At the centre of the target's binding site stands a tyrosine on a β-strand, offering the antibody both an aromatic face and a hydroxyl group. Around it lie a histidine, a lysine and several nonpolar side chains, and the protein's flexible first residues sit at one edge. The target is ADP-ribosylglycohydrolase, possibly a single domain of it, and the binder is an antibody Fv. Every structure and binding effect described here is a computer prediction; none has been measured in a laboratory.

The target sequence is: MKNKDCPICDKNMLYFERYPKMICHECVELATTKNGKSIKFYNIDHAGGFLSIVNDVKGKDHECFINNLKCYADEARFGGIVIQLSE

The starting Fv, heavy chain then light chain, is: VH: QVQLVQSGPEVKKPGASVKVSCKASGYDFEFEYLSWVRQAPGQGLEWLGWILAYSGSTNYAQKFQGRVTMTTDTSTSTASMELRSLRSDDTAVYYCARQMQIYGVPSPGAAGAGLDPWGQGTLVTVSS VL: DIQMTQSPVSLSASVGDRVTITCRASQSISYLLNWYQQKPGRAPKLLIYYAIYLSTGGPSRFSGRGSETEFSLTISSLQPEDFATYYCQQGYSSPFTFGQGTKLEIK

Computed backbone of the complex, before any changes:
């Protein structure tokens, strides 16, 4: 099992080489839209899929912002959701 | 604050059915998995299954397949678990618990990210 | 089904001791291992999820480590409120089985 410090908060996190710019799940909880509204991400069900929720409205928004850093959320290749720094 | 409050204790005869309810508050009930776990007196923990209210999807432990039905009512944020054809070895405390989905970590399907919080438990006693 | 085996089954220790409880999976579960504390008459309480993450509000004296098949829970300095039964649980595949438990008693 590999560990690295989160590039945003510096806390120790699980790390996967497939997602070199991944951020920790705690920082993901702070994600917002460009307009500062909270955004959350889910798999549609246990078989996968991607869903975003903003103020209880379902969508397919992959872009989010954490500590003013632009991020991209997507379903992981083998399940789950991973958020990475865009730049 | 997240709370799960369960229905009161039940006493049943073998062959009967029992339905235990679990009312949720303080989290996105529709989008989080809810698991059911039981504990026989003096014994360890046994996972029964989960339900996801958003899709209606369920996953039952094979041991209970055919005897258990899990449902939700999103208008009241209430989950229910029905166990049919009760036997004396079904005597246990039955818990509901929120099964968290953690994003930021790749995981298979609805892989368990821990159960938090738990309901207070419902004692079901099956005796002749 | 994935079998989870805890060791030891019971343990006596004194306040201030360093305590380690182990959990072995019958096949690889990657890092998908959770730890729970249960006191008599109470529901279990999540302590550690995904092998290494401390649950929100959990005491920092608890830590988890391990991957694949071998995992451990460590209490760095045992406190009176830590006397309880501890369970591991795999979150890798259904059914999401628990270990048999480890009872930690005051010496």
């Amino acid at each position: 099992m590999k560990n690295k410090d989160c590039p945003i908060c510096d806390k120790n996190m699980l790390y996967f080489e497939r997602y070199p710019k991944m951020i920790c799940h705690e920082c993901v909880e702070l994600a917002t839209t460009k307009n500062g509204k909270s955004i959350k991400f889910y798999n549609i069900d246990h078989a996968g899929g991607f869903l975003s929720i903003v103020n209880d409205v379902k969508g397919k928004d992959h872009e989010c912002f954490i500590n003013n850093l632009k991020c991209y959320a997507d379903e992981a290749r083998f399940g789950g959701i991973v958020i990475q720094l865009s730049e | 604050q997240v709370q799960l409050v369960q229905s009161g204790p039940e006493v049943k005869k073998p062959g009967a059915s029992v339905k235990v309810s679990c009312k949720a508050s303080g989290y996105d009930f529709e989008f989080e998995y809810l698991s059911w776990v039981r504990q026989a007196p003096g014994q360890g923990l046994e996972w029964l299954g989960w339900i996801l209210a958003y899709s209606g999807s369920t996953n039952y432990a094979q041991k209970f397949q055919g005897r258990v039905t899990m449902t939700t009512d999103t208008s009241t944020s209430t989950a229910s678990m029905e166990l049919r054809s009760l036997r004396s070895d079904d005597t246990a405390v039955y818990y509901c618990a929120r099964q968290m989905q953690i994003y930021g970590v790749p995981s298979p399907g609805a892989a368990g990210a821990g159960l938090d919080p738990w309901g207070q438990g419902t004692l079901v006693t099956v005796s002749s | 089904d994935i079998q989870m085996t805890q060791s030891p089954v019971s343990l006596s220790a004194s306040v201030g001791d360093r305590v380690t409880i182990t959990c072995r999976a019958s096949q690889s579960i990657s890092y998908l291992l959770n730890w729970y504390q249960q006191k008599p008459g109470r529901a279990p309480k999540l302590l550690i999820y995904y092998a290494i993450y401390l649950s929100t509000g959990g005491p920092s004296r608890f830590s988890g480590r391990g991957s694949e098949t071998e995992f451990s829970l460590t209490i760095s300095s045992l406190q009176p409120e830590d006397f309880a039964t501890y369970y591991c649980q795999q979150g890798y595949s259904s059914p999401f089985t628990f270990g048999q438990g480890t009872k930690l008693e005051i010496k």

Numbering runs sequentially along each chain. The tyrosine is Y42. In the starting model, heavy-chain F31 lies against Y42, L51, I53 and K58, while heavy-chain CDR-H3 runs along the strand holding I81. The light chain covers M1, M13, L14 and H25. This starting Fv is the first parent sequence.

Trial 1 combines heavy-chain L52->I in CDR-H2 + light-chain I52->F in CDR-L2. For this pair, the model expects binding to hold, and the parent sequence stays. Heavy-chain L52 rests on D45, whereas I52 only grazes I44. Light-chain I52 covers L14, whereas F52 shifts to N12. All four side chains are nonpolar, which may be why little changes overall.

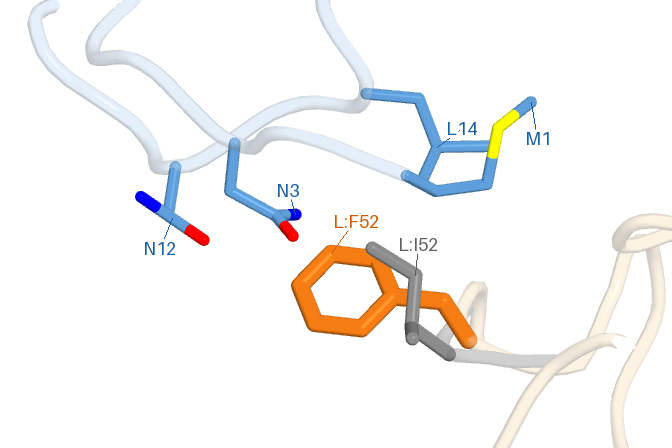
Light-chain I52->F, with the old side chain in gray, the new one in orange and target residues M1, N3, N12 and L14 in blue. Dashes in these pictures mark polar contacts in a single prediction; the discussion ignores those that don't recur across predictions.

Trial 2 tests heavy-chain I102->N in CDR-H3. The I102->N form of the binder is predicted to grip the target more tightly, and it becomes the parent sequence. I102 sits against H25; N102 has only a light contact with I81. Nearby, heavy-chain M100 moves onto H25 and E32 hydrogen-bonds to Y42, while light-chain Y49 and Y53 lose contacts with H25. The gain may come from these neighbours, since N102 itself touches little here.

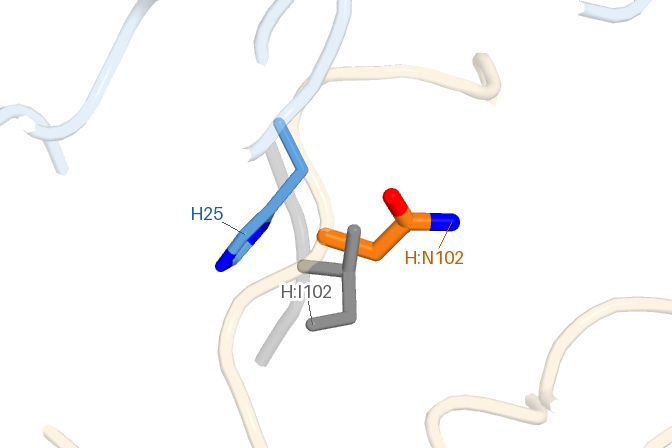
Heavy-chain I102->N beside target residue H25.

Trial 3 tests light-chain Y53->F in CDR-L2. The Y53->F variant of the binder loses a great deal of affinity in the model, and the parent sequence stays. Y53 covers M13 and L14 and hydrogen-bonds to the backbone of L14. F53 has no hydroxyl to make that bond, a likely reason for the loss, and the model does not settle on a reliable placement for it.

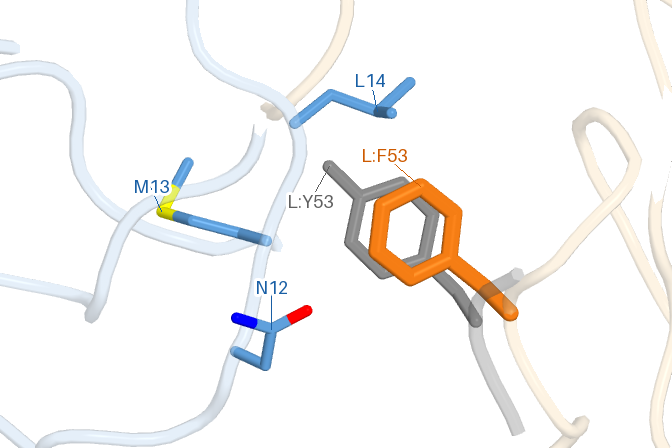
Light-chain Y53->F near target residues N12, M13 and L14.

Trial 4 combines heavy-chain F31->L in CDR-H1 + heavy-chain V105->S in CDR-H3. In the model, the pair probably impairs binding, and the parent sequence stays. L31 keeps Y42, L51 and I53 but drops K58. V105 sits against F16, whereas S105 only brushes M22 and I81, and M100 leaves H25. Both mutations reduce nonpolar contact, which may explain the loss, but the trial cannot divide it between them.

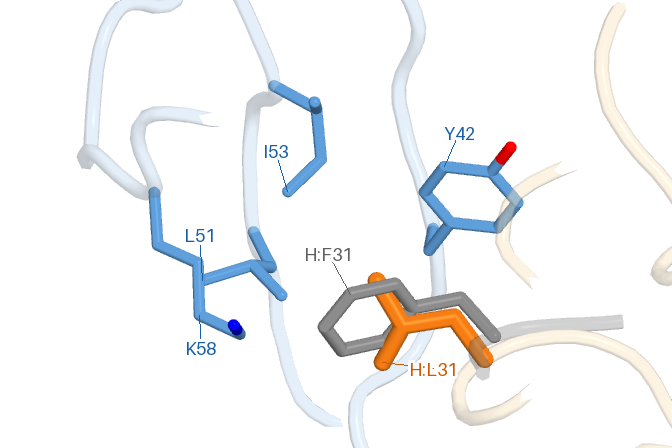
Heavy-chain F31->L near target residues Y42, L51, I53 and K58.

Trial 5 tests heavy-chain D28->E in CDR-H1. The D28->E variant is predicted to bind about as strongly, and the parent sequence stays. D28 forms a salt bridge with K40 and a hydrogen bond to Y42; E28 keeps only its contact with Y42. Both acids also lie near the like-charged D56. The lost polar contacts would suggest a weaker design, so the contacts do not explain the steady prediction.

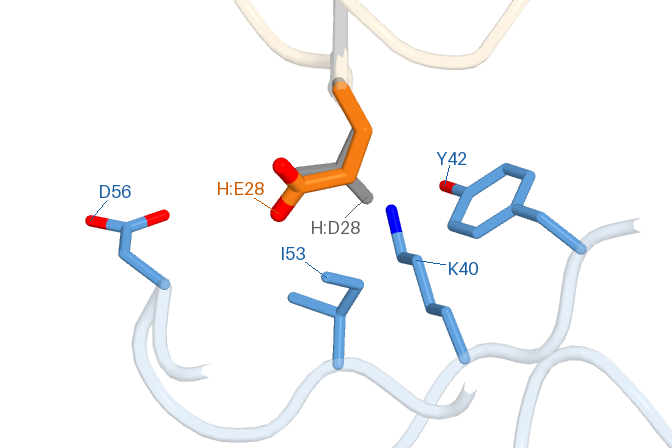
Heavy-chain D28->E among target residues K40, Y42, I53 and D56.

Trial 6 tests heavy-chain F31->Y in CDR-H1. For F31->Y, the model expects binding to hold, and the parent sequence stays. Y31 keeps all of F31's contacts, with Y42, L51, I53 and K58, and adds a hydrogen bond to K58. The shared aromatic ring probably does most of the work, with the extra bond adding little.

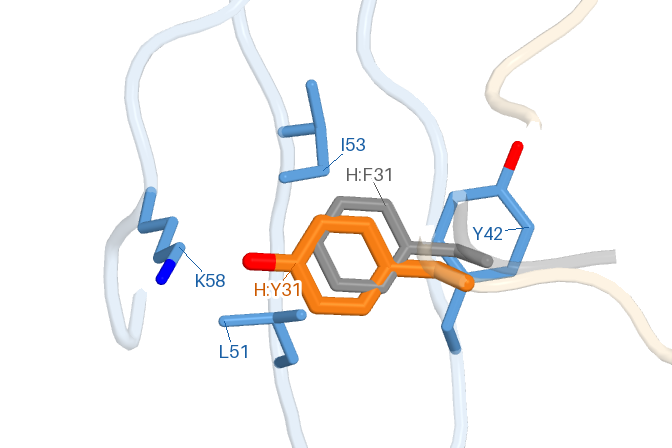
Heavy-chain F31->Y near target residues Y42, L51, I53 and K58.

Trial 7 tests heavy-chain Y103->M in CDR-H3. The Y103->M form of the binder is predicted to grip the target about as tightly, and the parent sequence stays. Y103 reaches H25, V28, F41, I81 and I83 and hydrogen-bonds to the backbone of F41; M103 keeps only V28 and F41. Elsewhere, Q101 gains a hydrogen bond to the backbone of N43, while E32 loses its bond to Y42. Methionine is also large and nonpolar, which may be enough in this pocket.

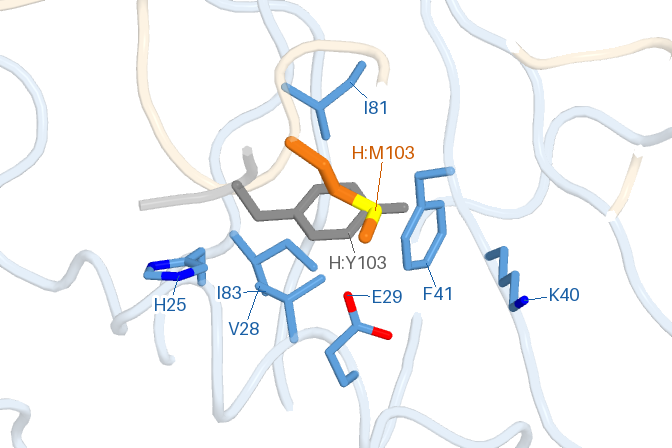
Heavy-chain Y103->M among target residues H25, V28, E29, K40, F41, I81 and I83.

Trial 8 combines heavy-chain F31->I in CDR-H1 + heavy-chain G104->R in CDR-H3. The double variant of the binder loses a great deal of affinity in the model, and the parent sequence stays. F31 covers Y42, L51, I53 and K58, while G104 lies lightly against F16, M22 and I23. The model places neither replacement reliably. Losing an aromatic ring and adding a large charged side chain are both plausible causes, and the trial does not separate them.

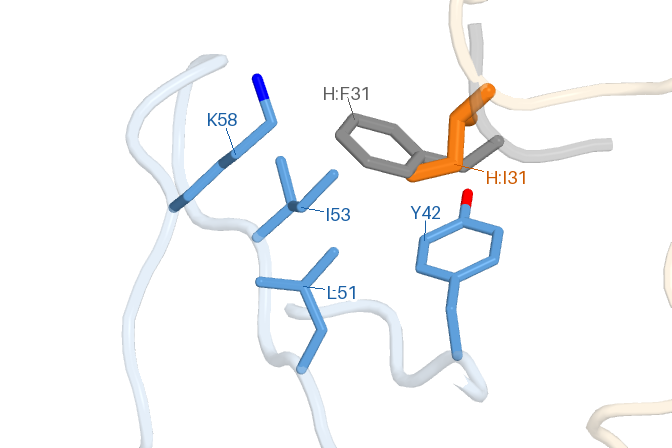
Heavy-chain F31->I near target residues Y42, L51, I53 and K58.

Trial 9 tests heavy-chain P106->K in CDR-H3. In the model, P106->K probably impairs binding, and the parent sequence stays. P106 rests on F16 and Y19. K106 leaves both and instead forms a backbone-to-backbone hydrogen bond with G80, while M100 comes away from H25. A charged lysine is probably a poor substitute for a nonpolar residue beside two aromatic rings.

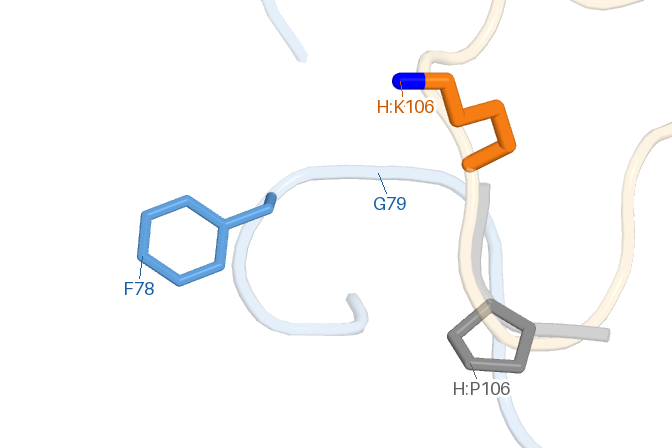
Heavy-chain P106->K near target residues F78 and G79, with the old binder laid onto the new pose.

Trial 10 combines heavy-chain P106->T + heavy-chain G109->D, both in CDR-H3. The double variant is predicted to bind less strongly, and the parent sequence stays. T106 keeps F16 but loses Y19. G109 lightly touches H46, whereas D109 has no steady contact with the target. Y103 also swaps F41 for M22, V82 and the backbone of I23. Threonine's added polarity may suit the F16 side poorly, but the share of each mutation is unknown.

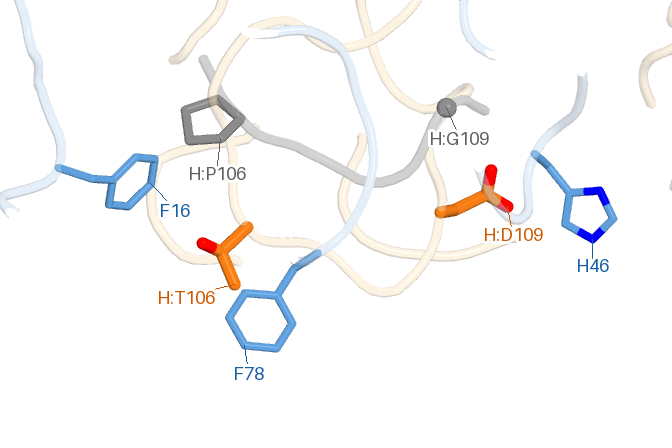
Heavy-chain P106->T + G109->D near target residues F16, H46 and F78, with the old binder laid onto the new pose.

Trial 11 combines heavy-chain Y33->F in CDR-H1 + heavy-chain L52->K in CDR-H2. For this pair, the model expects binding to rise, and the double mutant becomes the parent sequence. F33 gives up Y33's hydrogen bond to the backbone of H46 but lies against both D45 and H46. K52 leaves D45, covers I44 and hydrogen-bonds to the backbone of N43 and I44. Q101 also bonds to N43, while E32 loses Y42. Lysine can form side-chain hydrogen bonds that leucine cannot, a possible source of the gain, though the pair is untested as singles.

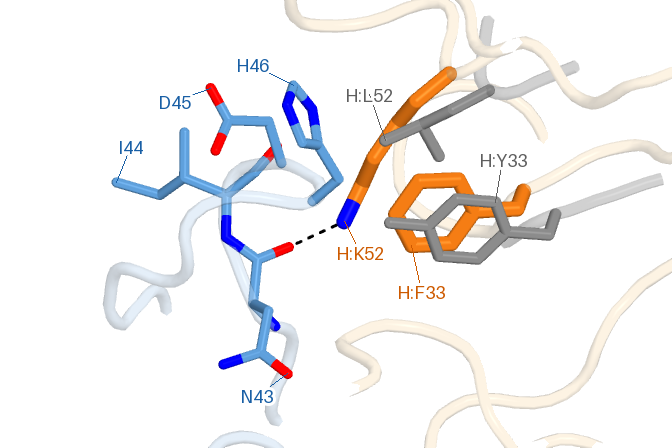
Heavy-chain L52->K + Y33->F near target residues N43, I44, D45 and H46.

Trial 12 tests heavy-chain A110->P in CDR-H3. The A110->P form of the binder is predicted to grip the target more tightly, and it becomes the parent sequence. Both A110 and P110 rest on H46. Around them, D28 reaches I53, F31 reaches I44 and E32 regains its bond to Y42, while K52 loses I44 and Y54 loses K58. Proline is more rigid than alanine and may steady the loop, but the contacts do not show this directly.

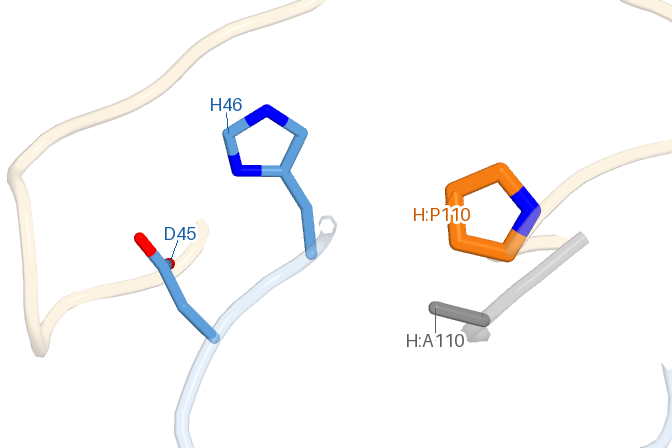
Heavy-chain A110->P near target residues D45 and H46.

Trial 13 tests light-chain Y31->F in CDR-L1. The Y31->F variant of the binder loses a great deal of affinity in the model, and the parent sequence stays. Y31 covers M1 and L14; F31 keeps both and adds F16. Farther away, E32 loses Y42, M100 loses H25 and N102 loses its bond to the backbone of G79. Only the hydroxyl is removed, so it probably matters, yet Y31 shows no hydrogen bond to the target that would explain why.

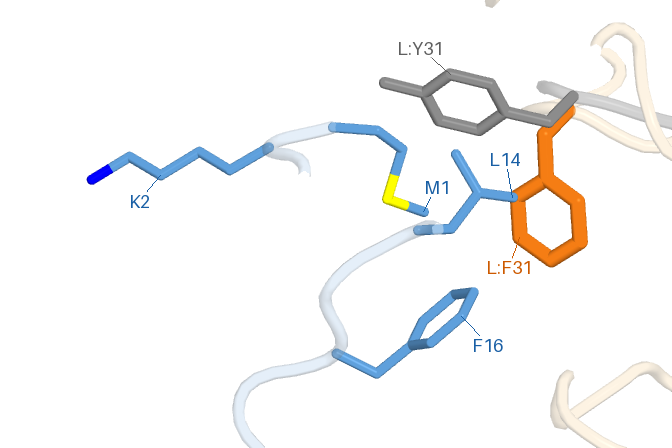
Light-chain Y31->F near target residues M1, K2, L14 and F16.

Trial 14 combines heavy-chain M100->H + heavy-chain V105->F, both in CDR-H3. In the model, the pair probably impairs binding, and the parent sequence stays. M100 rests on H25, whereas H100 only skims E29. F105 keeps V105's contact with F16 and adds M1. N102 also loses its contacts with G79, and E32 loses Y42. Giving up methionine's nonpolar contact with H25 may contribute, but the two mutations are not separated.

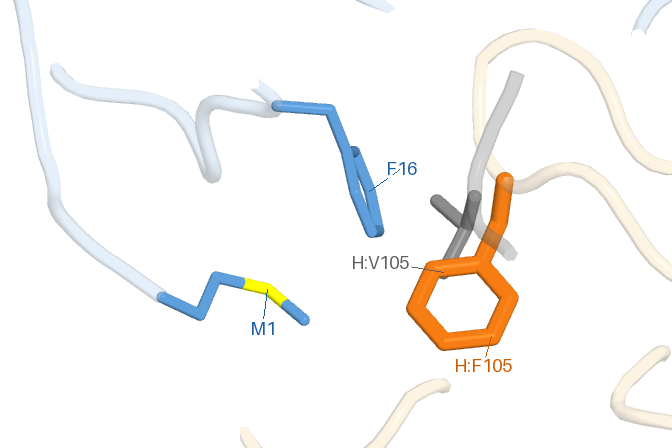
Heavy-chain V105->F near target residues M1 and F16.

Trial 15 tests heavy-chain V105->A in CDR-H3. The V105->A variant is predicted to bind about as strongly, and the parent sequence stays. Both V105 and A105 lie against F16. N102 loses its bonds to G79 and I81, while Y103 gains bonds to H25 and the backbone of F41. A small nonpolar side chain is apparently enough at this position.

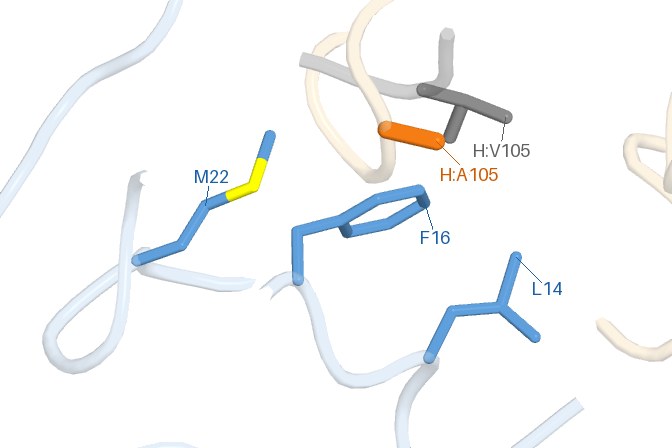
Heavy-chain V105->A near target residues L14, F16 and M22.

Trial 16 combines heavy-chain E32->V in CDR-H1 + heavy-chain P106->L in CDR-H3. For this pair, the model expects binding to fall sharply, and the parent sequence stays. E32 hydrogen-bonds to Y42 and lies against it, while P106 rests on F16. Neither V32 nor L106 gets a dependable placement. Valine cannot replace glutamate's hydrogen bond, which may be part of the cause, but P106->L could contribute as well.

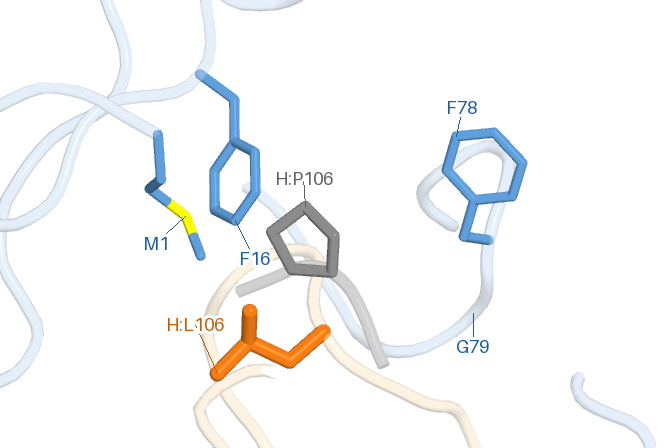
Heavy-chain P106->L near target residues M1, F16, F78 and G79.

Trial 17 tests light-chain Y50->W in CDR-L2. The Y50->W form of the binder is predicted to grip the target far less tightly, and the parent sequence stays. Y50 has only a slight contact with L14, and W50 has slight contacts with L14 and H25. On the heavy chain, D28 leaves I53 and F31 leaves I44. Tryptophan's greater bulk may disturb the fit, but the local contacts do not account for so large a drop.

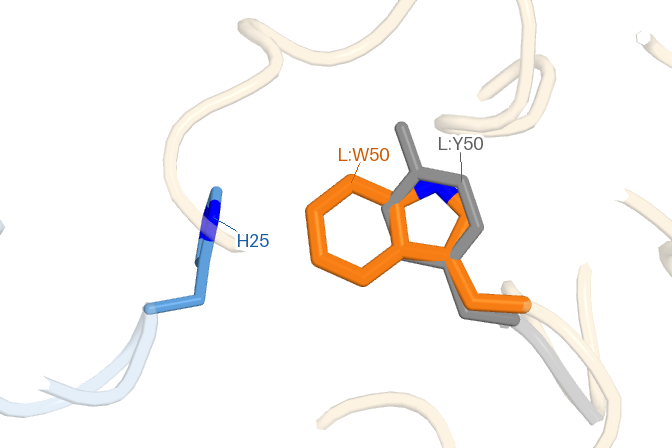
Light-chain Y50->W near target residue H25.

Trial 18 tests heavy-chain F31->L in CDR-H1, this time alone and in the current parent sequence. The F31->L variant of the binder loses a great deal of affinity in the model, and the parent sequence stays. F31 covers Y42, I44, L51, I53 and K58; L31 keeps only Y42 and I53. E32 also loses its bond to Y42. Leucine lacks the aromatic ring that F31 and Y31 share, which probably explains much of the loss.

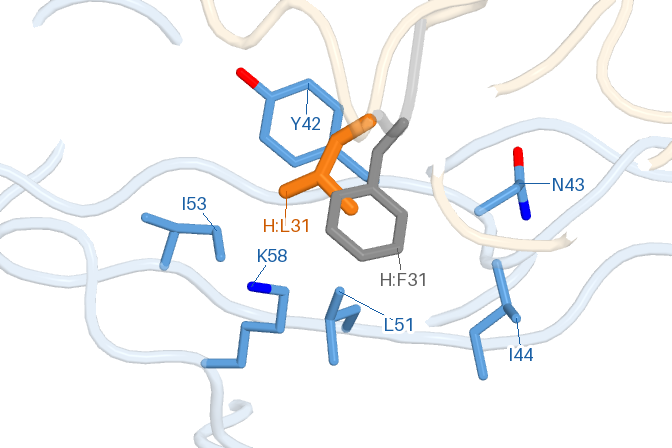
Heavy-chain F31->L near target residues Y42, N43, I44, L51, I53 and K58.

The overall best design is therefore the parent sequence set in trial 12. It carries heavy-chain Y33->F, L52->K, I102->N and A110->P, and its light chain is unchanged. It is predicted to bind far better than the starting Fv, with moderate confidence in the modelled interface.

The final Fv, heavy chain then light chain, is: VH: QVQLVQSGPEVKKPGASVKVSCKASGYDFEFEFLSWVRQAPGQGLEWLGWIKAYSGSTNYAQKFQGRVTMTTDTSTSTASMELRSLRSDDTAVYYCARQMQNYGVPSPGPAGAGLDPWGQGTLVTVSS VL: DIQMTQSPVSLSASVGDRVTITCRASQSISYLLNWYQQKPGRAPKLLIYYAIYLSTGGPSRFSGRGSETEFSLTISSLQPEDFATYYCQQGYSSPFTFGQGTKLEIK

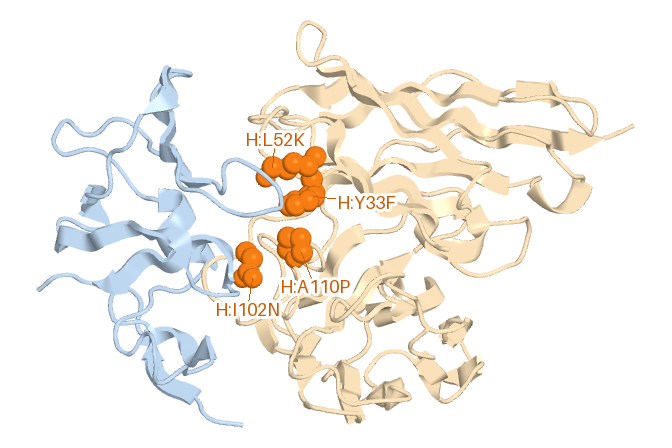
The whole final complex, with the target in pale blue, the binder in pale orange and the side chains that differ from the start as orange spheres.

For this target, the predictions favor an aromatic residue at heavy-chain 31, against Y42, L51, I53 and K58. Phenylalanine and tyrosine are predicted to serve about equally there, while leucine alone is predicted to cost a great deal. Beside it, an acid at 28 is favored, as either aspartate or glutamate. Glutamate at 32 is worth keeping for its modelled bond to Y42, although its only replacement, valine, is tested alongside another mutation.

Near N43 to H46, the favored combination is phenylalanine at heavy-chain 33 with lysine at 52, whose separate contributions remain unknown. In CDR-H3, asparagine is favored over isoleucine at 102, and proline over alanine at 110. Position 103 accepts tyrosine or methionine in the model. Position 105, facing F16, accepts valine or alanine; serine and phenylalanine appear only in pairs predicted to be weaker. Proline is the best residue tried at 106: lysine is predicted to weaken binding, and threonine and leucine appear only in pairs predicted to do worse.

On the light chain, the predictions favor keeping tyrosine at 31, 50 and 53. The hydroxyl appears important at 31 and 53, with a clear hydrogen bond to L14's backbone only at 53. At 50, the bulkier tryptophan is best avoided. More broadly, the predictions warn against trading the aromatic ring at heavy-chain 31 for an aliphatic side chain, and against placing a charge at 106 beside F16 and Y19.